An arginine on one helix of the target, a KaiB domain-containing protein, offers a binder both hydrogen bonds and a long side chain to lean on. Nearby lies the open edge of a β-strand, and our 89-residue minibinder starts out using both.

The target: MHVFQLYINGHSPNSIEAVDTLLKICRENLNGNYQLDIIDIQKEPDKAEEAGIIAIPTLIRIAPTPVNRIIGALNVRSRVLAGLGIPSMHK

The starting binder: SKEEILEKFGIEVMKAALEALKEKGYDDIDDFTFVQTESETGFTLKALDEDGNIAATLVNVEWDEDDTEEELEEKLDEAYEKLLEMLEQ

Structure prediction before any mutation:
Amino acid sequence: MHVFQLYINGHSPNSIEAVDTLLKICRENLNGNYQLDIIDIQKEPDKAEEAGIIAIPTLIRIAPTPVNRIIGALNVRSRVLAGLGIPSMHK
Amino acid sequence: SKEEILEKFGIEVMKAALEALKEKGYDDIDDFTFVQTESETGFTLKALDEDGNIAATLVNVEWDEDDTEEELEEKLDEAYEKLLEMLEQ
Repeated sequence: MHVFQLYINGHSPNSIEAVDTLLKICRENLNGNYQLDIIDIQKEPDKAEEAGIIAIPTLIRIAPTPVNRIIGALNVRSRVLAGLGIPSMHK
Repeated sequence: SKEEILEKFGIEVMKAALEALKEKGYDDIDDFTFVQTESETGFTLKALDEDGNIAATLVNVEWDEDDTEEELEEKLDEAYEKLLEMLEQ
């Protein structure tokens, strides 16, 4: 089971694209076996501070271990897949 | 705790990497993706290129599960110094 937290900044274009990209990856690769929590730093700034978030967007995979963080351009499917270590199933 | 030490280390190395890009005039962070991995015995920080391949390994440090917190901090301090040397290039 994959457990994700995605930290975003409101409705910024990069945040919208990151959410869309991650949802597509989860739908296509994880077959419903995932939990995703989307955290908007404008609404929950204390949660972002506690998680050590210093750049937006940031994706954290809490499970499975090892814990993995992907920071920066999250609107590119290949980068997100590579960062998560998920084999590309689509060709 | 070791977990708290690693969390602080992760924040510090990411801040250093982001600041180094800014100092070199890279205002467009959209072209960079960083991947941080943490286990009970290892920590890595890597930069990805446009295609998702590893462009650079910025931090790669390993320790023994039996190490004390002080021994872990020593290894992390050494890794941080190496990172700073790398970023100055």

Every structure and binding verdict here comes from computation, with no experimental measurement behind it.

That arginine, target Arg79, meets binder Thr33, Leu48 and Asp49. Binder Phe32, Phe34, Gln36 and Glu38 pair backbone to backbone with target Ala73, Ile71, Arg69 and Val67, respectively, while the binder's first helix covers target Gly52, Ile54 and Ile71. Each variant adds a few swaps to the best design so far, the incumbent, and is judged against it.

## Around the strand's entrance

What verdict would you give D30F, F32M and F34Y? Neutral: predicted binding is flat. Binder position 30 trades its hydrogen bond to target Asn14 for packing against Asn14, Pro57, Ala73 and Asn75. Binder Met32 loses the backbone pairing with target Ala73, while the tyrosine at 34 stays paired. Gains and losses may cancel, and the starting design remains the incumbent.

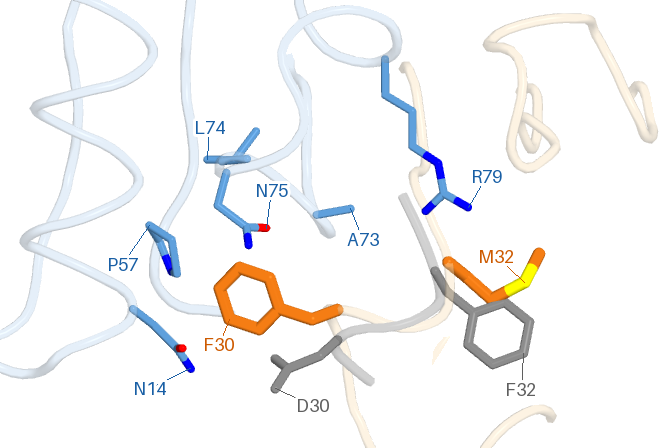
D30F and F32M, with old side chains in gray, new ones in orange, and target residues including Asn14, Pro57 and Ala73 in blue. Each close-up shows one of several predicted models, with close polar atoms joined by dashes; the text counts only contacts that most of the models share.

## Arginine, tyrosine and leucine

Say we engineer in Q36R, E38Y and E50L: gain, loss or no real change? A predicted loss, so the swaps are dropped. The strand pairing survives, but binder Arg36 puts a positive charge beside target Arg69. Repulsion is a plausible cause, even though binder Glu7 gains a salt bridge to that arginine. Binder position 50 only grazes the target either way.

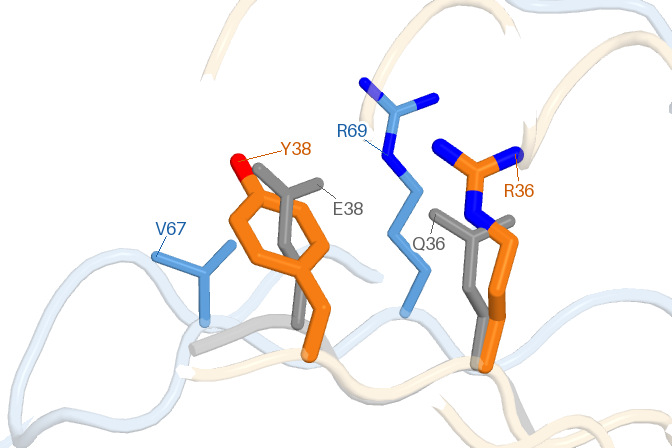
Q36R and E38Y beside target Val67 and Arg69.

## Positions 31 and 36

What would you expect from D31E with Q36W? Expect roughly unchanged binding. Binder Trp36 pairs with and rests against target Arg69, as the glutamine does. Binder Glu31 gains a backbone hydrogen bond to target Arg79, and binder Glu7 a salt bridge to target Arg69, yet these extras do not unseat the incumbent.

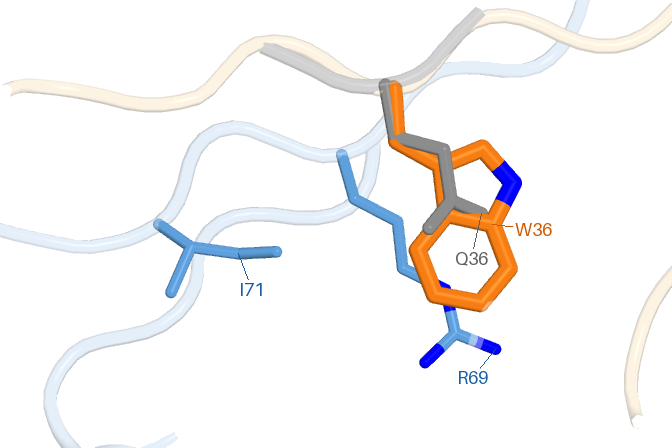
Q36W with target Arg69 and Ile71.

## Replacing two acids

Are E38V and D49R predicted to strengthen or weaken binding? Neither, and the incumbent stays. Binder position 38 still bonds to target Val67, and position 49 to target Arg79. Both bonds use the binder's backbone, which may be why such different side chains fit.

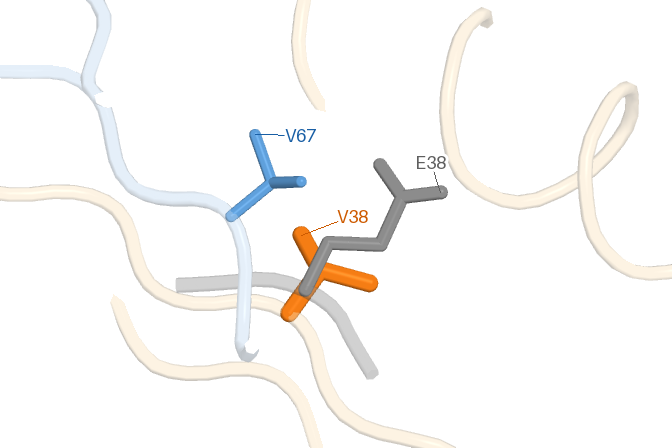
E38V next to target Val67.

## A hydroxyl and a shorter amide

Gain, loss or no change from F32Y and Q36N? A computed loss, so neither is kept. Binder Tyr32 remains paired with target Ala73, and binder Asn36 keeps its hold on target Arg69, even adding a hydrogen bond to that residue's backbone. The contacts do not explain the decline.

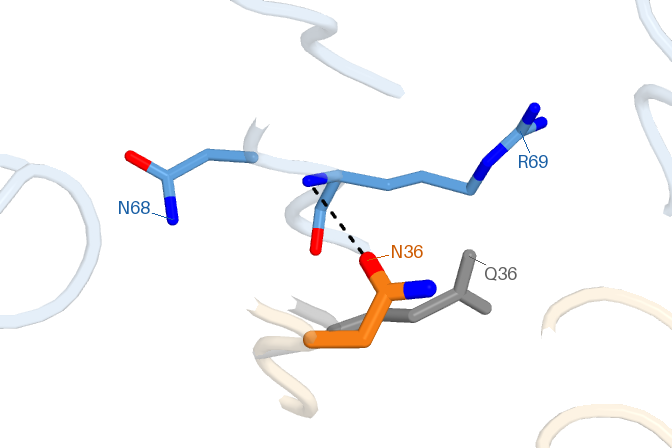
Q36N alongside target Asn68 and Arg69.

## Two smaller side chains

What might D30A and T37S do to binding, if anything? They are predicted to weaken it greatly, and are discarded. In the incumbent, binder Asp30 hydrogen-bonds to target Asn14, and binder Thr37 sits against target Pro66. Alanine cannot make that side-chain bond, and serine lacks threonine's methyl group. Either could matter, but the variant cannot be placed reliably on the target, so its contacts are unknown.

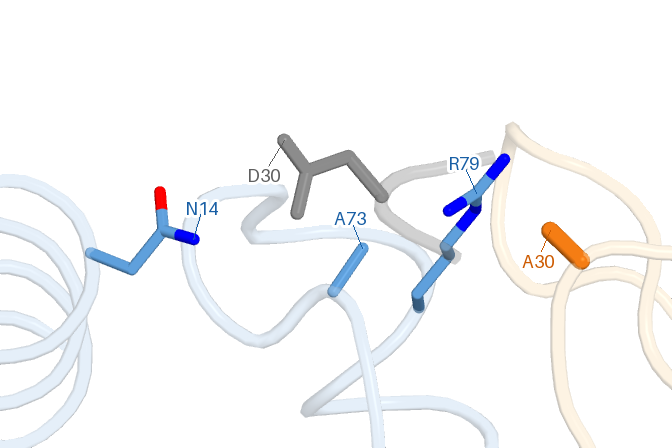
D30A, with the variant overlaid on the earlier design's pose, near target Asn14, Ala73 and Arg79.

## Positions 31 and 38

How would you judge D31E paired with E38Y? Neutral: modelled binding holds level. Binder Glu31 again makes a backbone hydrogen bond to target Arg79, and binder Tyr38 adds packing to its pairing with target Val67. The added contact brings no clear benefit, and the starting design carries on.

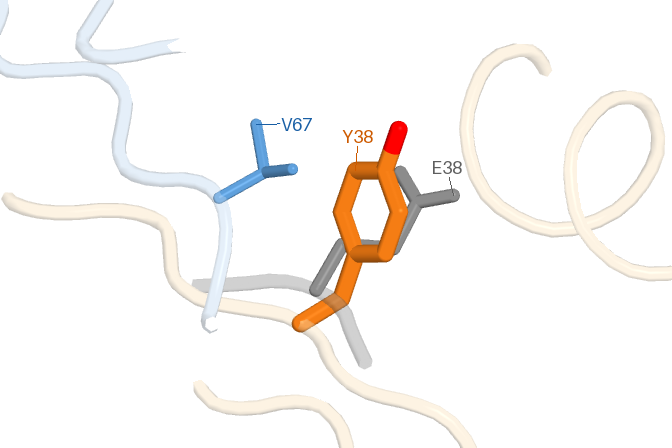
E38Y beside target Val67.

## Along the first helix

Suppose we introduce E7R, A17V and L18I: does binding move? Yes, it is a predicted gain, and this becomes the incumbent. Where binder Glu7 only brushes the target, Arg7 hydrogen-bonds to the backbone of target Glu50. A long hydrogen-bond donor suits a backbone carbonyl, perhaps enough to offset the like charge of target Arg69 nearby. Binder Val17 makes no lasting contact, and binder Ile18 eases away from target Ile54. No single swap can claim the credit.

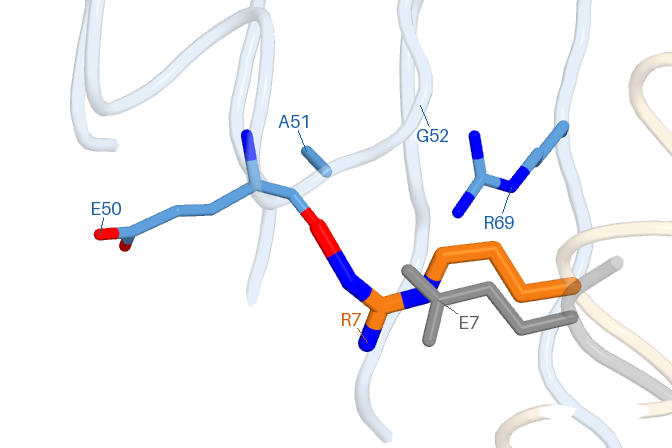
E7R among target Glu50, Ala51, Gly52 and Arg69.

## Two isoleucines

What would you expect if I11V and I29L are applied next? Expect stronger binding; both are carried forward. Binder Val11, in the helix, still covers target Gly52 and Ile54, and binder Leu29, in a loop, still lies against target Gly72. Binder Asp31 actually loses a backbone hydrogen bond to target Arg79. A subtly better hydrophobic fit is possible, but the contacts leave the gain unexplained.

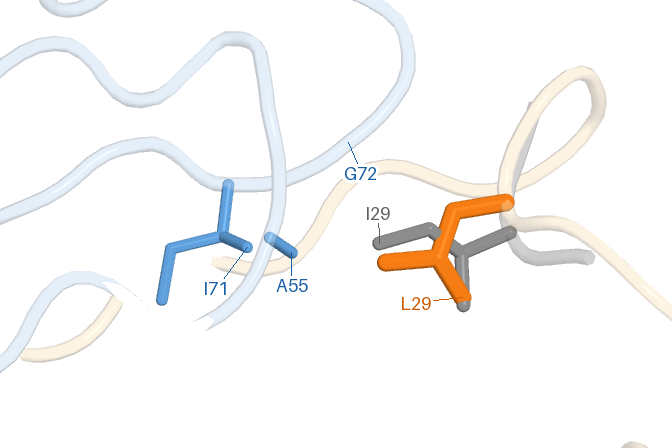
I29L with target Ala55, Ile71 and Gly72.

## A strand glutamate and a loop glycine

Is the variant with E38M and G52N predicted to strengthen or weaken binding? To weaken it, so the incumbent holds. Binder Met38 keeps the strand pairing. Binder Gly52 hardly meets the target helix, whereas Asn52 presses against and hydrogen-bonds to target Ser78 and Arg79. The loop may need glycine's backbone freedom, or burying an amide may cost more than its bonds repay, though the methionine could also contribute.

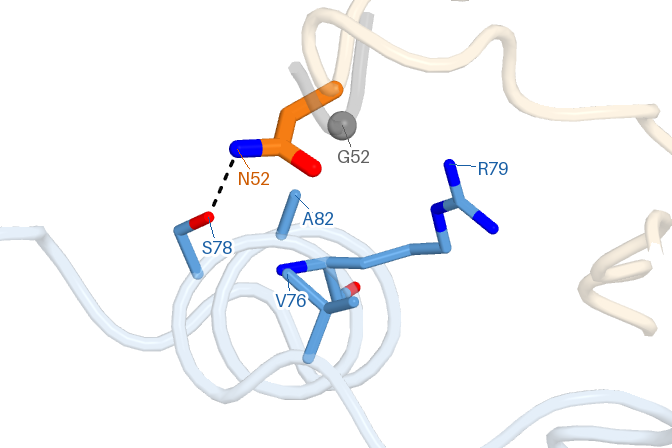
Binder swap G52N near target Val76, Ser78, Arg79 and Ala82.

## A reversal and two aromatics

Do R7E, Q36W and A56Y bring a gain, a loss or no change? A loss, by prediction, and they are set aside. Binder position 7 exchanges packing against target Ala51 and Gly52 for a salt bridge to target Arg69, and binder Val11 loses target Ile54. Binder Trp36 reaches target Ile71, while the new tyrosine has no stable partner across the interface. The helix's fit may be worth more than the salt bridge.

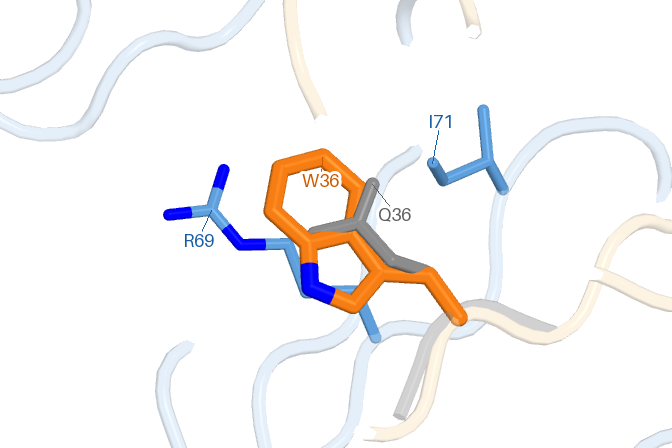
Q36W beside target Arg69 and Ile71.

## Two alanines in the sheet

What, if anything, should A47R and A56K do to binding? They are predicted to strengthen it, giving a new incumbent. Neither binder position, on the second and third strands, holds a contact with the target before or after. Elsewhere, binder Thr37 gains a hydrogen bond to target Asn68. The effect may be indirect, through the sheet's shape or the binder's reduced negative charge.

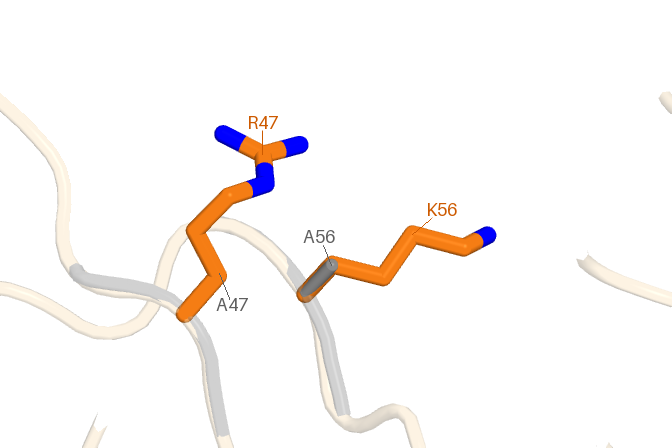
A47R and A56K, with no target residue close enough to draw.

## Serine, glutamate and tryptophan

What is your verdict on L29S, D31E and Q36W? Strongly unfavourable: predicted binding falls a long way, and the incumbent stays. Binder Ser29 loses the leucine's contact with target Gly72, and binder Thr37 now touches target Asn68 without a hydrogen bond. The new glutamate's backbone bonds to target Arg79, and the tryptophan reaches target Ile71. Those two swaps are neutral together on the starting design, so suspicion falls on L29S: a small polar residue is a poor substitute for a hydrophobic one lying over a glycine.

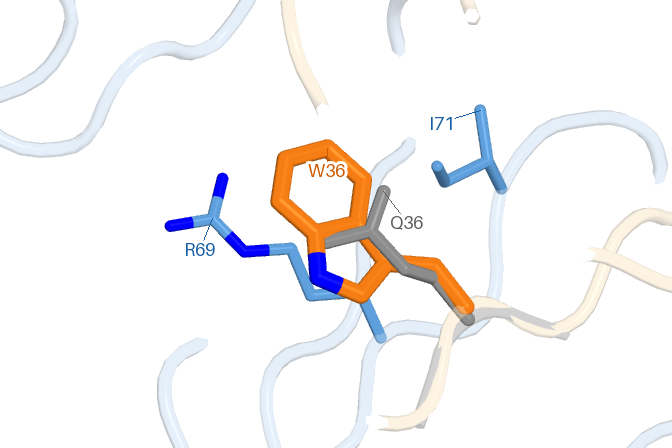
Q36W near target Arg69 and Ile71.

## Two glutamates

Say we build in E38Q and E62K: gain, loss or neither? No real change is predicted, and neither swap is kept. Binder Gln38 preserves the backbone pairing with target Val67, and binder position 62 stays off the interface. Making the binder more positive is apparently not enough by itself.

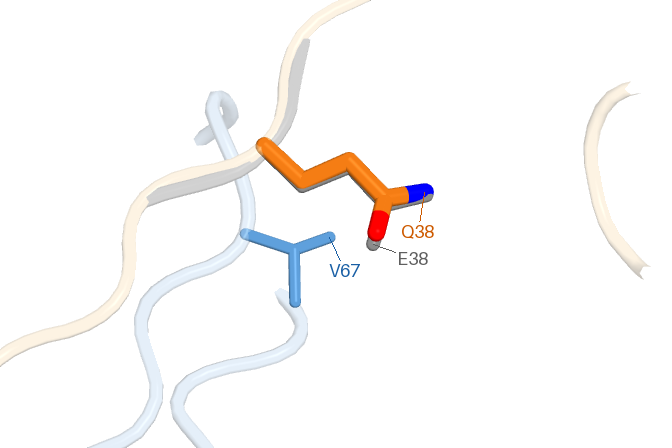
E38Q next to target Val67.

## Two loops and the second helix

What would you expect of D28T, E65A and L84I? Expect about the same binding, leaving the incumbent in place. None of these binder positions engages the target consistently, with either the old side chain or the new.

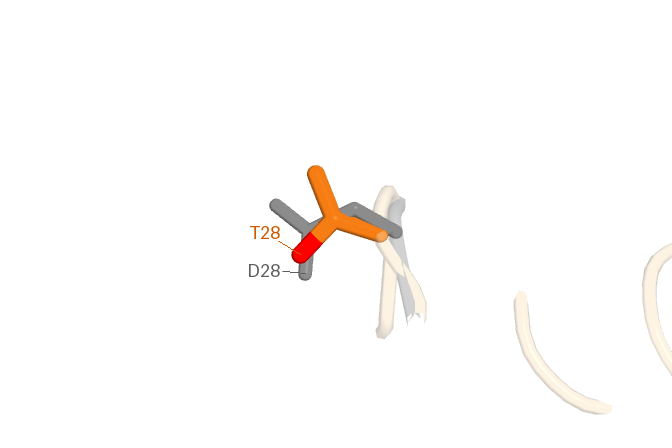
D28T, with no target residue near enough to show.

## Phenylalanine and lysine on the strand

Are V35F and E38K predicted to tighten or loosen binding? To loosen it sharply, so both are dropped. Binder Val35 fits against target Gly83; Phe35 also meets target Asn68, which loses its hydrogen bond to binder Thr37. The ring may crowd a spot sized for valine. Binder Lys38 stays paired at an otherwise tolerant position, though its charge cannot be cleared of blame.

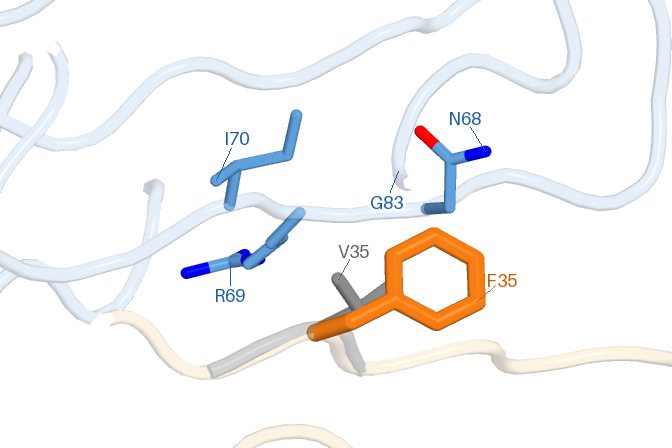
V35F among target Asn68, Arg69, Ile70 and Gly83.

## What this target asks for

The best design carries E7R, I11V, A17V, L18I, I29L, A47R and A56K, and is predicted to bind far better than the start, with a confidently modelled interface.

Its sequence: SKEEILRKFGVEVMKAVIEALKEKGYDDLDDFTFVQTESETGFTLKRLDEDGNIAKTLVNVEWDEDDTEEELEEKLDEAYEKLLEMLEQ

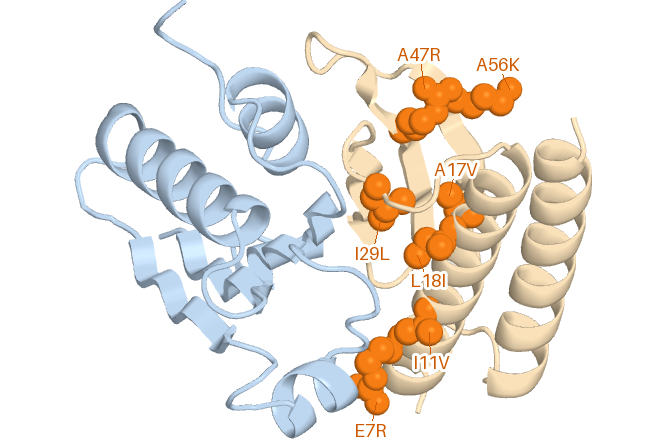
The final complex, with the target in pale blue, the binder in pale orange, and side chains that differ from the start as orange spheres.

The predictions favor a binder that extends the target's sheet, pairing positions 32, 34, 36 and 38 with target Ala73, Ile71, Arg69 and Val67. Binder position 38 accepts valine, tyrosine or glutamine, while nothing tried at 36 improves on glutamine. Between the paired positions, they favor compact, branched side chains: binder Thr33 at target Arg79, Val35 at target Gly83, and Thr37 at target Pro66 and Asn68.

Around that strand, the favored binder has a hydrophobic Leu29 over target Gly72, Asp30 bonded to target Asn14, and Leu48 and the backbone of 49 holding target Arg79. Its helix sets Val11, Met14 and Lys15 against target Ile54, with Arg7 reaching the backbone of target Glu50. Binder Arg47 and Lys56 help as a pair, apparently indirectly.

Because the swaps come in groups, the warnings are inferences. The predictions argue against shrinking binder position 29, trimming 30 and 37 together, adding bulk at 35 or 52, or placing a positive charge at 36. They also show that an extra hydrogen bond or salt bridge is no guarantee of a better design.